The target is the FeeM catalytic core domain-containing N-acyl amino acid synthase of Sulfurirhabdus autotrophica, or possibly one domain of it: MVEHKDNITGTITLCFDTPLGLDVDATHKSDVDQLRVNGRKLVEITNFATKGTFNNKRIMASFAHIAFIYARYIHGCTDFVIEVKPSSHYYEKMLEFRRCSKEKLCTWRKKDEMSVLLCLDLDHMGKQIGKFGGSLQPPPGEKSLYPYFFSKQDEIGITNRLKQG

The starting binder is a nanobody (VHH) of 123 residues: QVQLQESGGGLVQAGGSLRLSCAASGRISSSFRMGWFRQAPGKEREFVTAIKLSDGSTNYADSVKGRFTISRDNAKNTAYLQMNSLKPEDTAVYYCAGKGKVTIGYLGKSHYWGQGTQVTVSS

The site centers on a target strand that includes I12 through F16. The strand leads into a loop carrying T18, P19, L20, G21 and L22, followed by the acidic D23. Beside the strand, the helical residues F63, I66 and Y70 offer a largely hydrophobic surface.

In the starting design, the binder's CDR3 runs along that strand, with V102 and I104 making backbone hydrogen bonds to target L14 and I12. Binder R33, K52 and K101 form salt bridges with target D23, while K99 reaches into the target loop. From the binder's framework, F37 rests against target P19 and L20, and F47 against P19. Numbering is sequential along each chain and follows no antibody scheme.

All structures and binding effects here are computed, and none has been checked by experiment.

## Step 1: R33L+I104V

Binder R33, in CDR1, lies along the target loop, hydrogen bonds to the backbone of L20 and L22, and pairs with D23. Binder I104 nestles against target I12, F63 and I66. The edits make the first residue nonpolar and shorten the second.

Predicted affinity falls sharply, and the starting design remains the running best. The model cannot place the variant reliably, so there are no new contacts to read. Leucine cannot supply arginine's polar bonds and valine fills less space, but the cost cannot be divided between them.

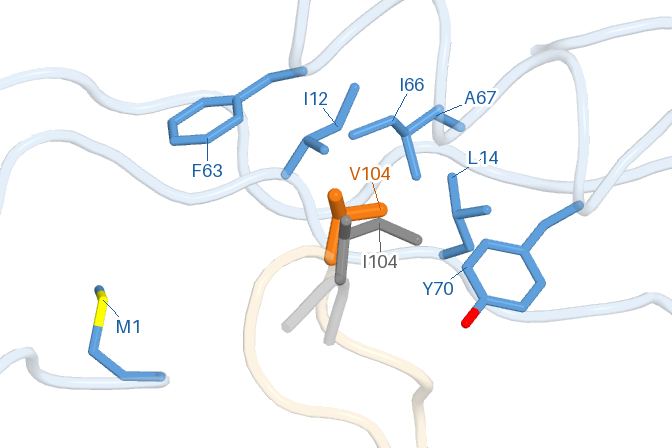
The I104V edit, with the old side chain in gray, the new one in orange, and target residues including I12, F63 and I66 in blue. Each close-up shows one of several predicted models, with close polar atoms joined by dashes; the description keeps to bonds found in a majority of the models.

## Step 2: K52Y+H111Q

Tyrosine replaces the CDR2 lysine that pairs with target D23, and glutamine replaces the CDR3 histidine that leans on target T18.

This design is predicted to bind more weakly than the running best and is set aside. Q111 hydrogen bonds to target T18 and touches L20, but Y52 finds no lasting partner. Binder A50 also loses target L20, and binder K101 loses target T46. The missing salt bridge may outweigh what glutamine adds, though the paired edits leave that uncertain.

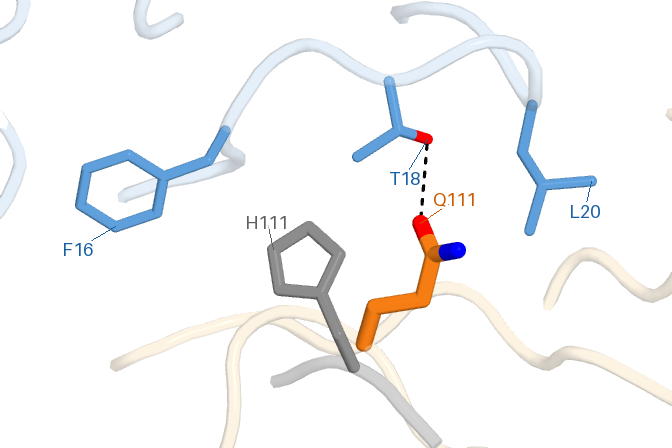
The H111Q edit beside target F16, T18 and L20.

## Step 3: L107I+S110T

Both edits add a branch close to the CDR3 backbone. Binder L107 sits against target Y70, and binder S110 only grazes target F16.

The variant is far less likely to bind, by the model, and neither edit is kept. No dependable bound arrangement emerges. Beta-branched side chains restrict the backbone, so either edit could disturb the shape of CDR3, but there are no contacts to confirm this.

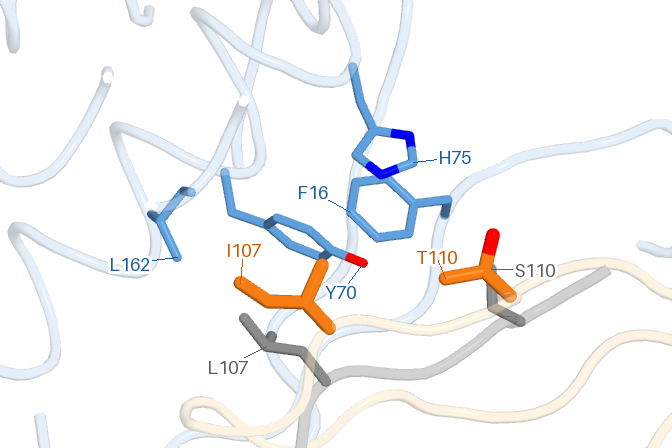
The L107I+S110T edits with target F16, Y70, H75 and L162.

## Step 4: L107F

The binder leucine that meets target Y70 now becomes a larger, aromatic phenylalanine.

Predicted affinity rises, and L107F enters the running best. F107 keeps the contact with target Y70 and extends to L162, another helical residue of the target. The broad ring probably covers hydrophobic surface that leucine cannot span.

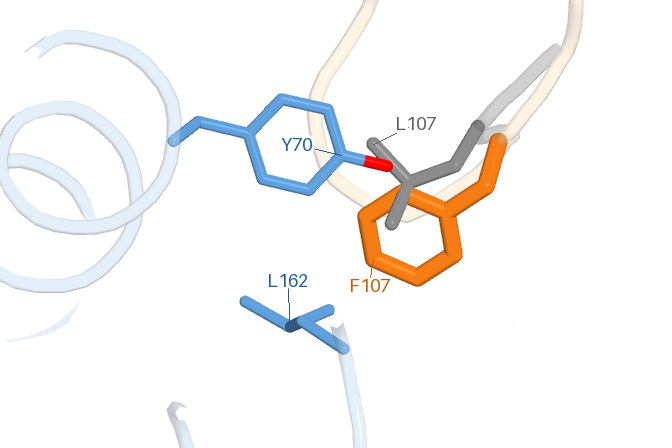
The L107F edit next to target Y70 and L162.

## Step 5: I104L+G105P

In the running best, binder I104 touches target I12, F63, I66, A67 and Y70, while its neighbor G105 has no consistent contact. One edit moves a side-chain branch, and the other exchanges flexible glycine for rigid proline.

Predicted affinity is much higher, and both edits are carried forward alongside L107F. L104 keeps the backbone bond to target I12 and stays against I12, I66 and A67, but gives up F63 and Y70. P105 only brushes target G10 and F63. Nearby, binder T103 gains target T11, and F107 gains target I66. Proline may hold CDR3 in a shape that suits the strand, although this step alone cannot separate the edits.

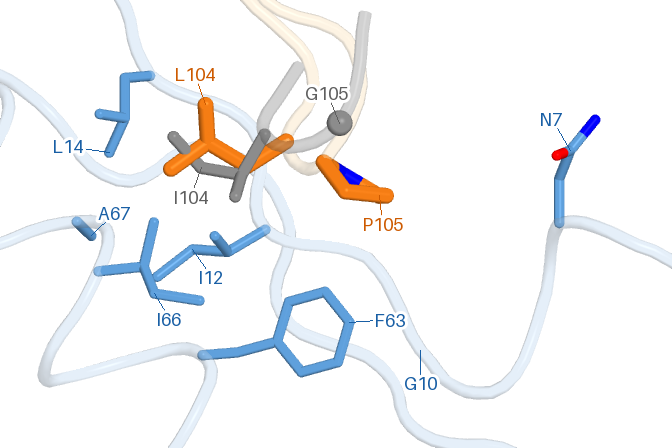
The I104L+G105P edits among target residues including G10, I12, F63, I66 and A67.

## Step 6: P105M+G108F

Large hydrophobic side chains go into two binder positions at the fringe of the interface. P105 skims target G10 and F63, and G108 just reaches target Y70.

The design is predicted to bind far more weakly, so the running best stands. Its placement on the target is too uncertain to interpret. Losing proline's constraint, losing glycine's backbone freedom and simple crowding are all possible causes.

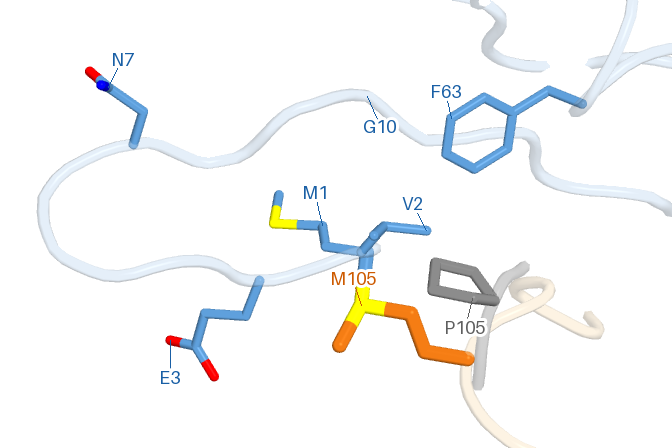
The P105M edit with target residues including N7, G10 and F63.

## Step 7: A50L

Binder A50, in CDR2, presents its methyl group to target L20. Leucine puts more hydrophobic bulk there.

Predicted affinity falls steeply, and alanine stays. L50 still meets target L20, but binder R33 no longer lies against target L20 and G21, and binder F47 loses target P19. The space appears to be full already, so a larger side chain probably pushes the target loop away from its other partners.

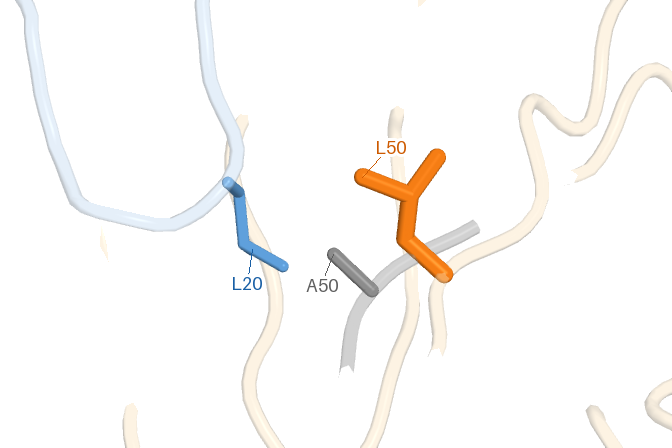
The A50L edit and target L20.

## Step 8: R33E+T103A

The first edit reverses the charge of binder R33, the partner of target D23 and the loop backbone. The second trims binder T103, which touches target T11 and hydrogen bonds to T13.

By the model, this variant is much less likely to bind than the running best, and it is dropped. It yields no trustworthy complex. Repulsion between the glutamate and target D23 is a plausible cause, though the loss of threonine's hydroxyl may contribute.

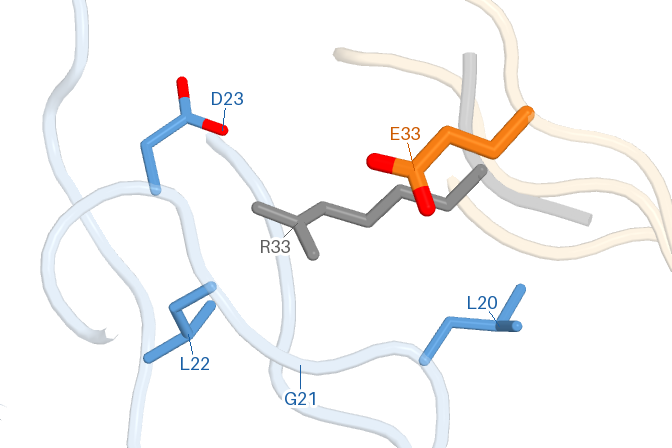
The R33E edit near target L20, G21, L22 and D23.

## Step 9: K101R

Binder K101 stretches across target T13, C15 and T46 and forms a salt bridge with D23. Arginine carries the same charge on a broader tip.

Predicted affinity is essentially unchanged, and the running best keeps lysine. R101 retains the salt bridge and the contacts with target T13 and T46, but not C15. Either long, positive side chain seems able to serve here.

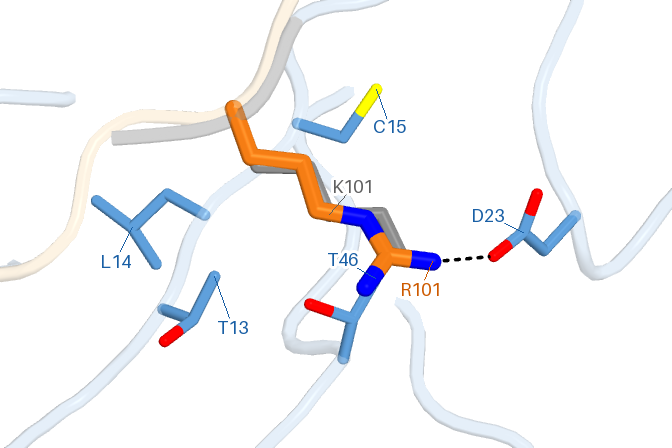
The K101R edit with target T13, L14, C15, D23 and T46.

## Step 10: K99F

Binder K99 lies against target C15, T18 and L20, and hydrogen bonds to T18 and the backbone of F16 and G21. The edit substitutes a nonpolar ring.

Predicted affinity is far lower, and the edit is discarded. F99 touches only target T18, and binder R33 loses its bonds to the loop backbone along with its contact with target G21. New contacts appear from binder N59, G108 and S110 to target P19, Y70 and F16, respectively, but evidently do not compensate. Lysine's amine probably holds the target loop where R33 can also engage it.

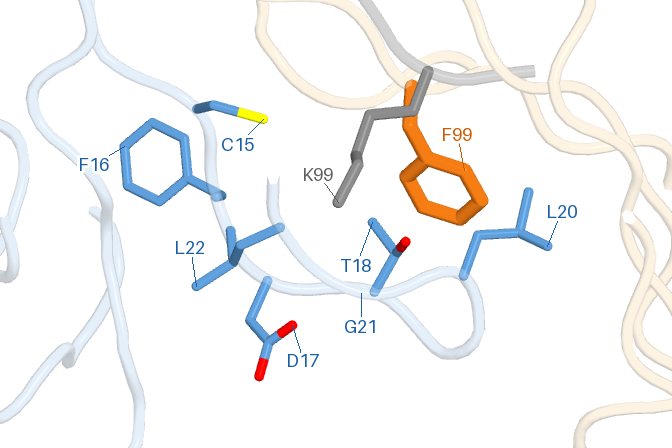
The K99F edit alongside target residues C15 through L22.

## Step 11: G98D+V102S

Binder G98, in glancing contact with target L20, becomes acidic. Binder V102, which pairs with the backbone of target L14 and rests on Y70, becomes small and polar.

The pair is predicted to bind much more weakly than the running best and is not retained. The model settles on no convincing complex. Aspartate may be poorly accommodated beside a leucine, and serine offers less nonpolar surface to target Y70, but neither explanation is tested separately.

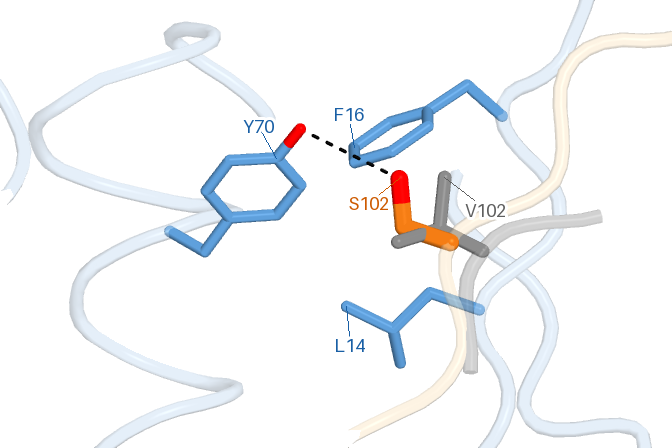
The V102S edit with target L14, F16 and Y70.

## Step 12: N59V

Binder N59, in CDR2, has no persistent target contact in the running best. The edit exchanges its amide for a small hydrophobic group.

Predicted affinity holds about level, and asparagine stays. V59 does not engage the target either, which suggests that the position lies outside the working interface.

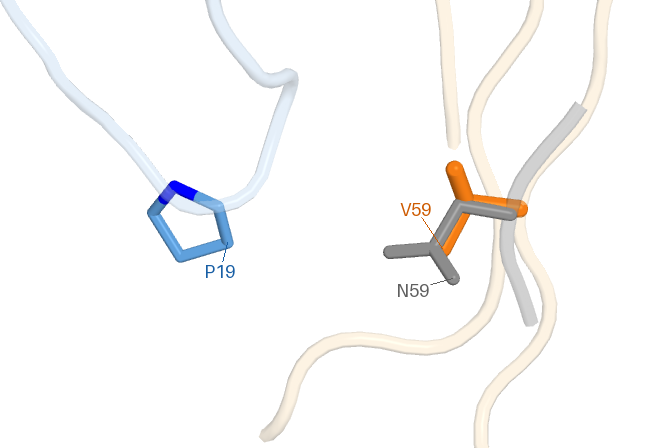
The N59V edit and target P19.

## Step 13: R33T

A short, neutral threonine replaces binder R33, which spans target L20, G21 and L22, bonds to the loop backbone and pairs with D23.

Predicted affinity falls a long way, leaving the running best as it is. T33 scarcely reaches target L20, and binder K99 loses its hydrogen bond to target T18. This single edit suggests that arginine's length, charge and hydrogen bonding matter together, in keeping with steps 1 and 8. Read with step 10, it also suggests that R33 and K99 support each other.

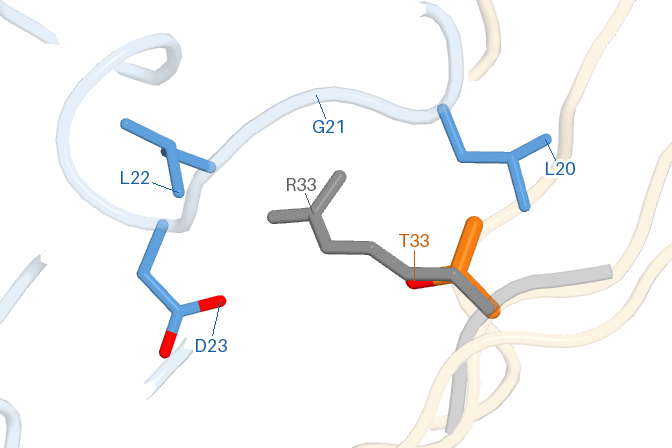
The R33T edit beside target L20, G21, L22 and D23.

## Step 14: K101H+F107Q

Histidine replaces binder K101, which contacts target T13, C15, T46 and D23. Glutamine replaces binder F107, which lies against target I66, Y70 and L162.

The design is less likely to bind, by the model, and the running best is kept. H101 still touches target T13, C15 and T46 and adds a hydrogen bond to T46, but the salt bridge is gone. Q107 keeps target Y70 and L162 without I66, while binder L104 picks up target Y70. The cost could come from the lost charge, from a polar amide on a hydrophobic patch, or from both.

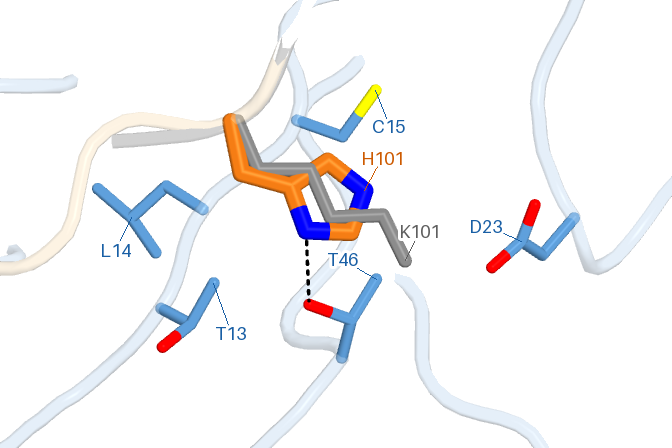
The K101H edit among target T13, L14, C15, D23 and T46.

## Step 15: L104I

Binder L104 bonds to the backbone of target I12 and touches I12, I66 and A67. The edit restores the starting isoleucine, now next to P105.

The design is predicted to bind more tightly and becomes the running best. I104 keeps those contacts and regains target F63, although binder F107 loses target I66. Isoleucine's shape seems to fit this surface better. The design now differs from that of step 4 only by G105P, so the large gain in step 5 can be credited to proline.

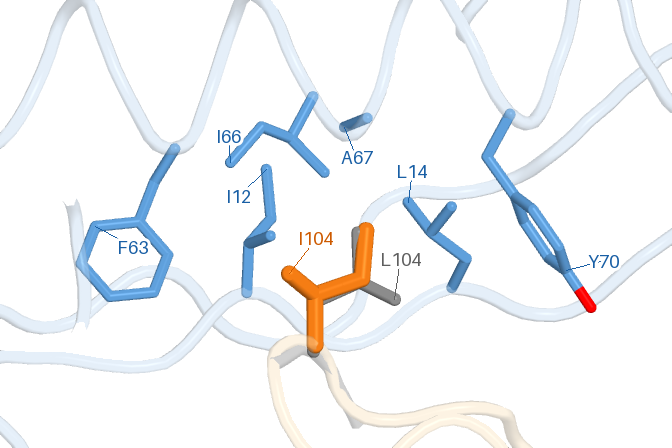
The L104I edit with target I12, L14, F63, I66, A67 and Y70.

## Step 16: H111L

In the running best, binder H111 makes only faint contact with target F16 and T18. The edit swaps its polar ring for leucine.

Predicted affinity stays about the same, and histidine is retained. L111 has no regular contact with the target, so there is probably little to lose at this position.

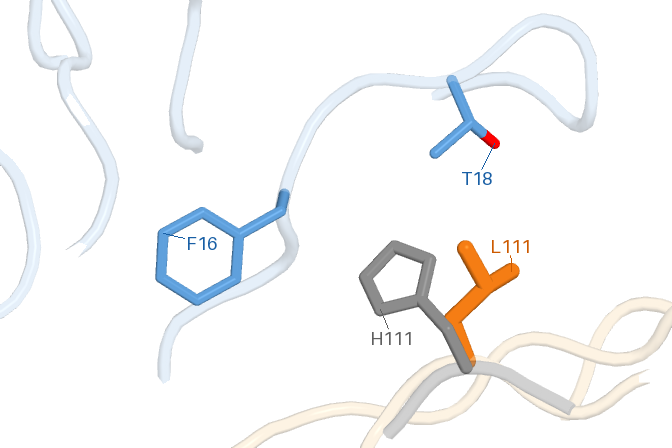
The H111L edit near target F16 and T18.

The overall best is the design from step 15, which carries G105P+L107F and is predicted to bind far more tightly than the start: QVQLQESGGGLVQAGGSLRLSCAASGRISSSFRMGWFRQAPGKEREFVTAIKLSDGSTNYADSVKGRFTISRDNAKNTAYLQMNSLKPEDTAVYYCAGKGKVTIPYFGKSHYWGQGTQVTVSS

Its interface is modeled with confidence. In that complex, binder P105 and Y106 both rest against target I8, extending the contact beyond the end of the strand.

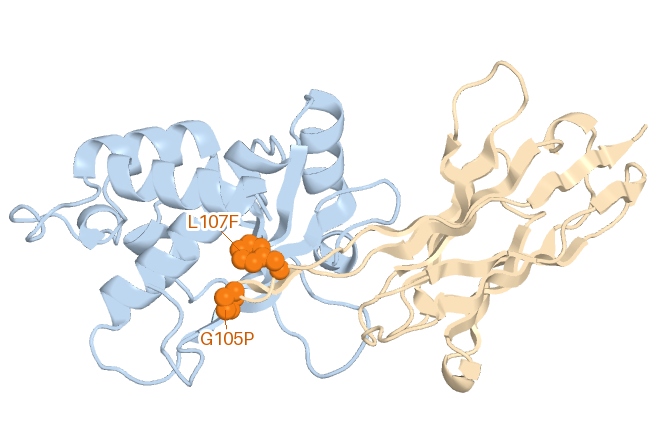
The whole final complex, with the target in pale blue, the binder in pale orange, and the side chains changed by G105P+L107F as orange spheres.

For this target, the predictions favor a CDR3 that pairs with the target strand through the backbone of binder positions 102 and 104 and covers the helical surface beside it. That surface suits isoleucine at 104 and an aromatic phenylalanine at 107, while proline at 105 probably steadies the loop. Binder V102 and T103 are sensible to keep, though they are changed only in paired edits.

Around the target loop and D23, the predictions favor long, positive side chains. The clearest cases are binder R33 and K99, which also hydrogen bond to the target backbone. Lysine or arginine serves at 101, and K52 is supported less directly. Binder position 50 is best left small, next to the F37 and F47 contacts with the target loop, while the single edits at 59 and 111 make little difference. The changes to avoid are added bulk at 50 and neutral or acidic replacements for the binder's basic contact residues, along with, on weaker evidence, polar side chains facing target Y70.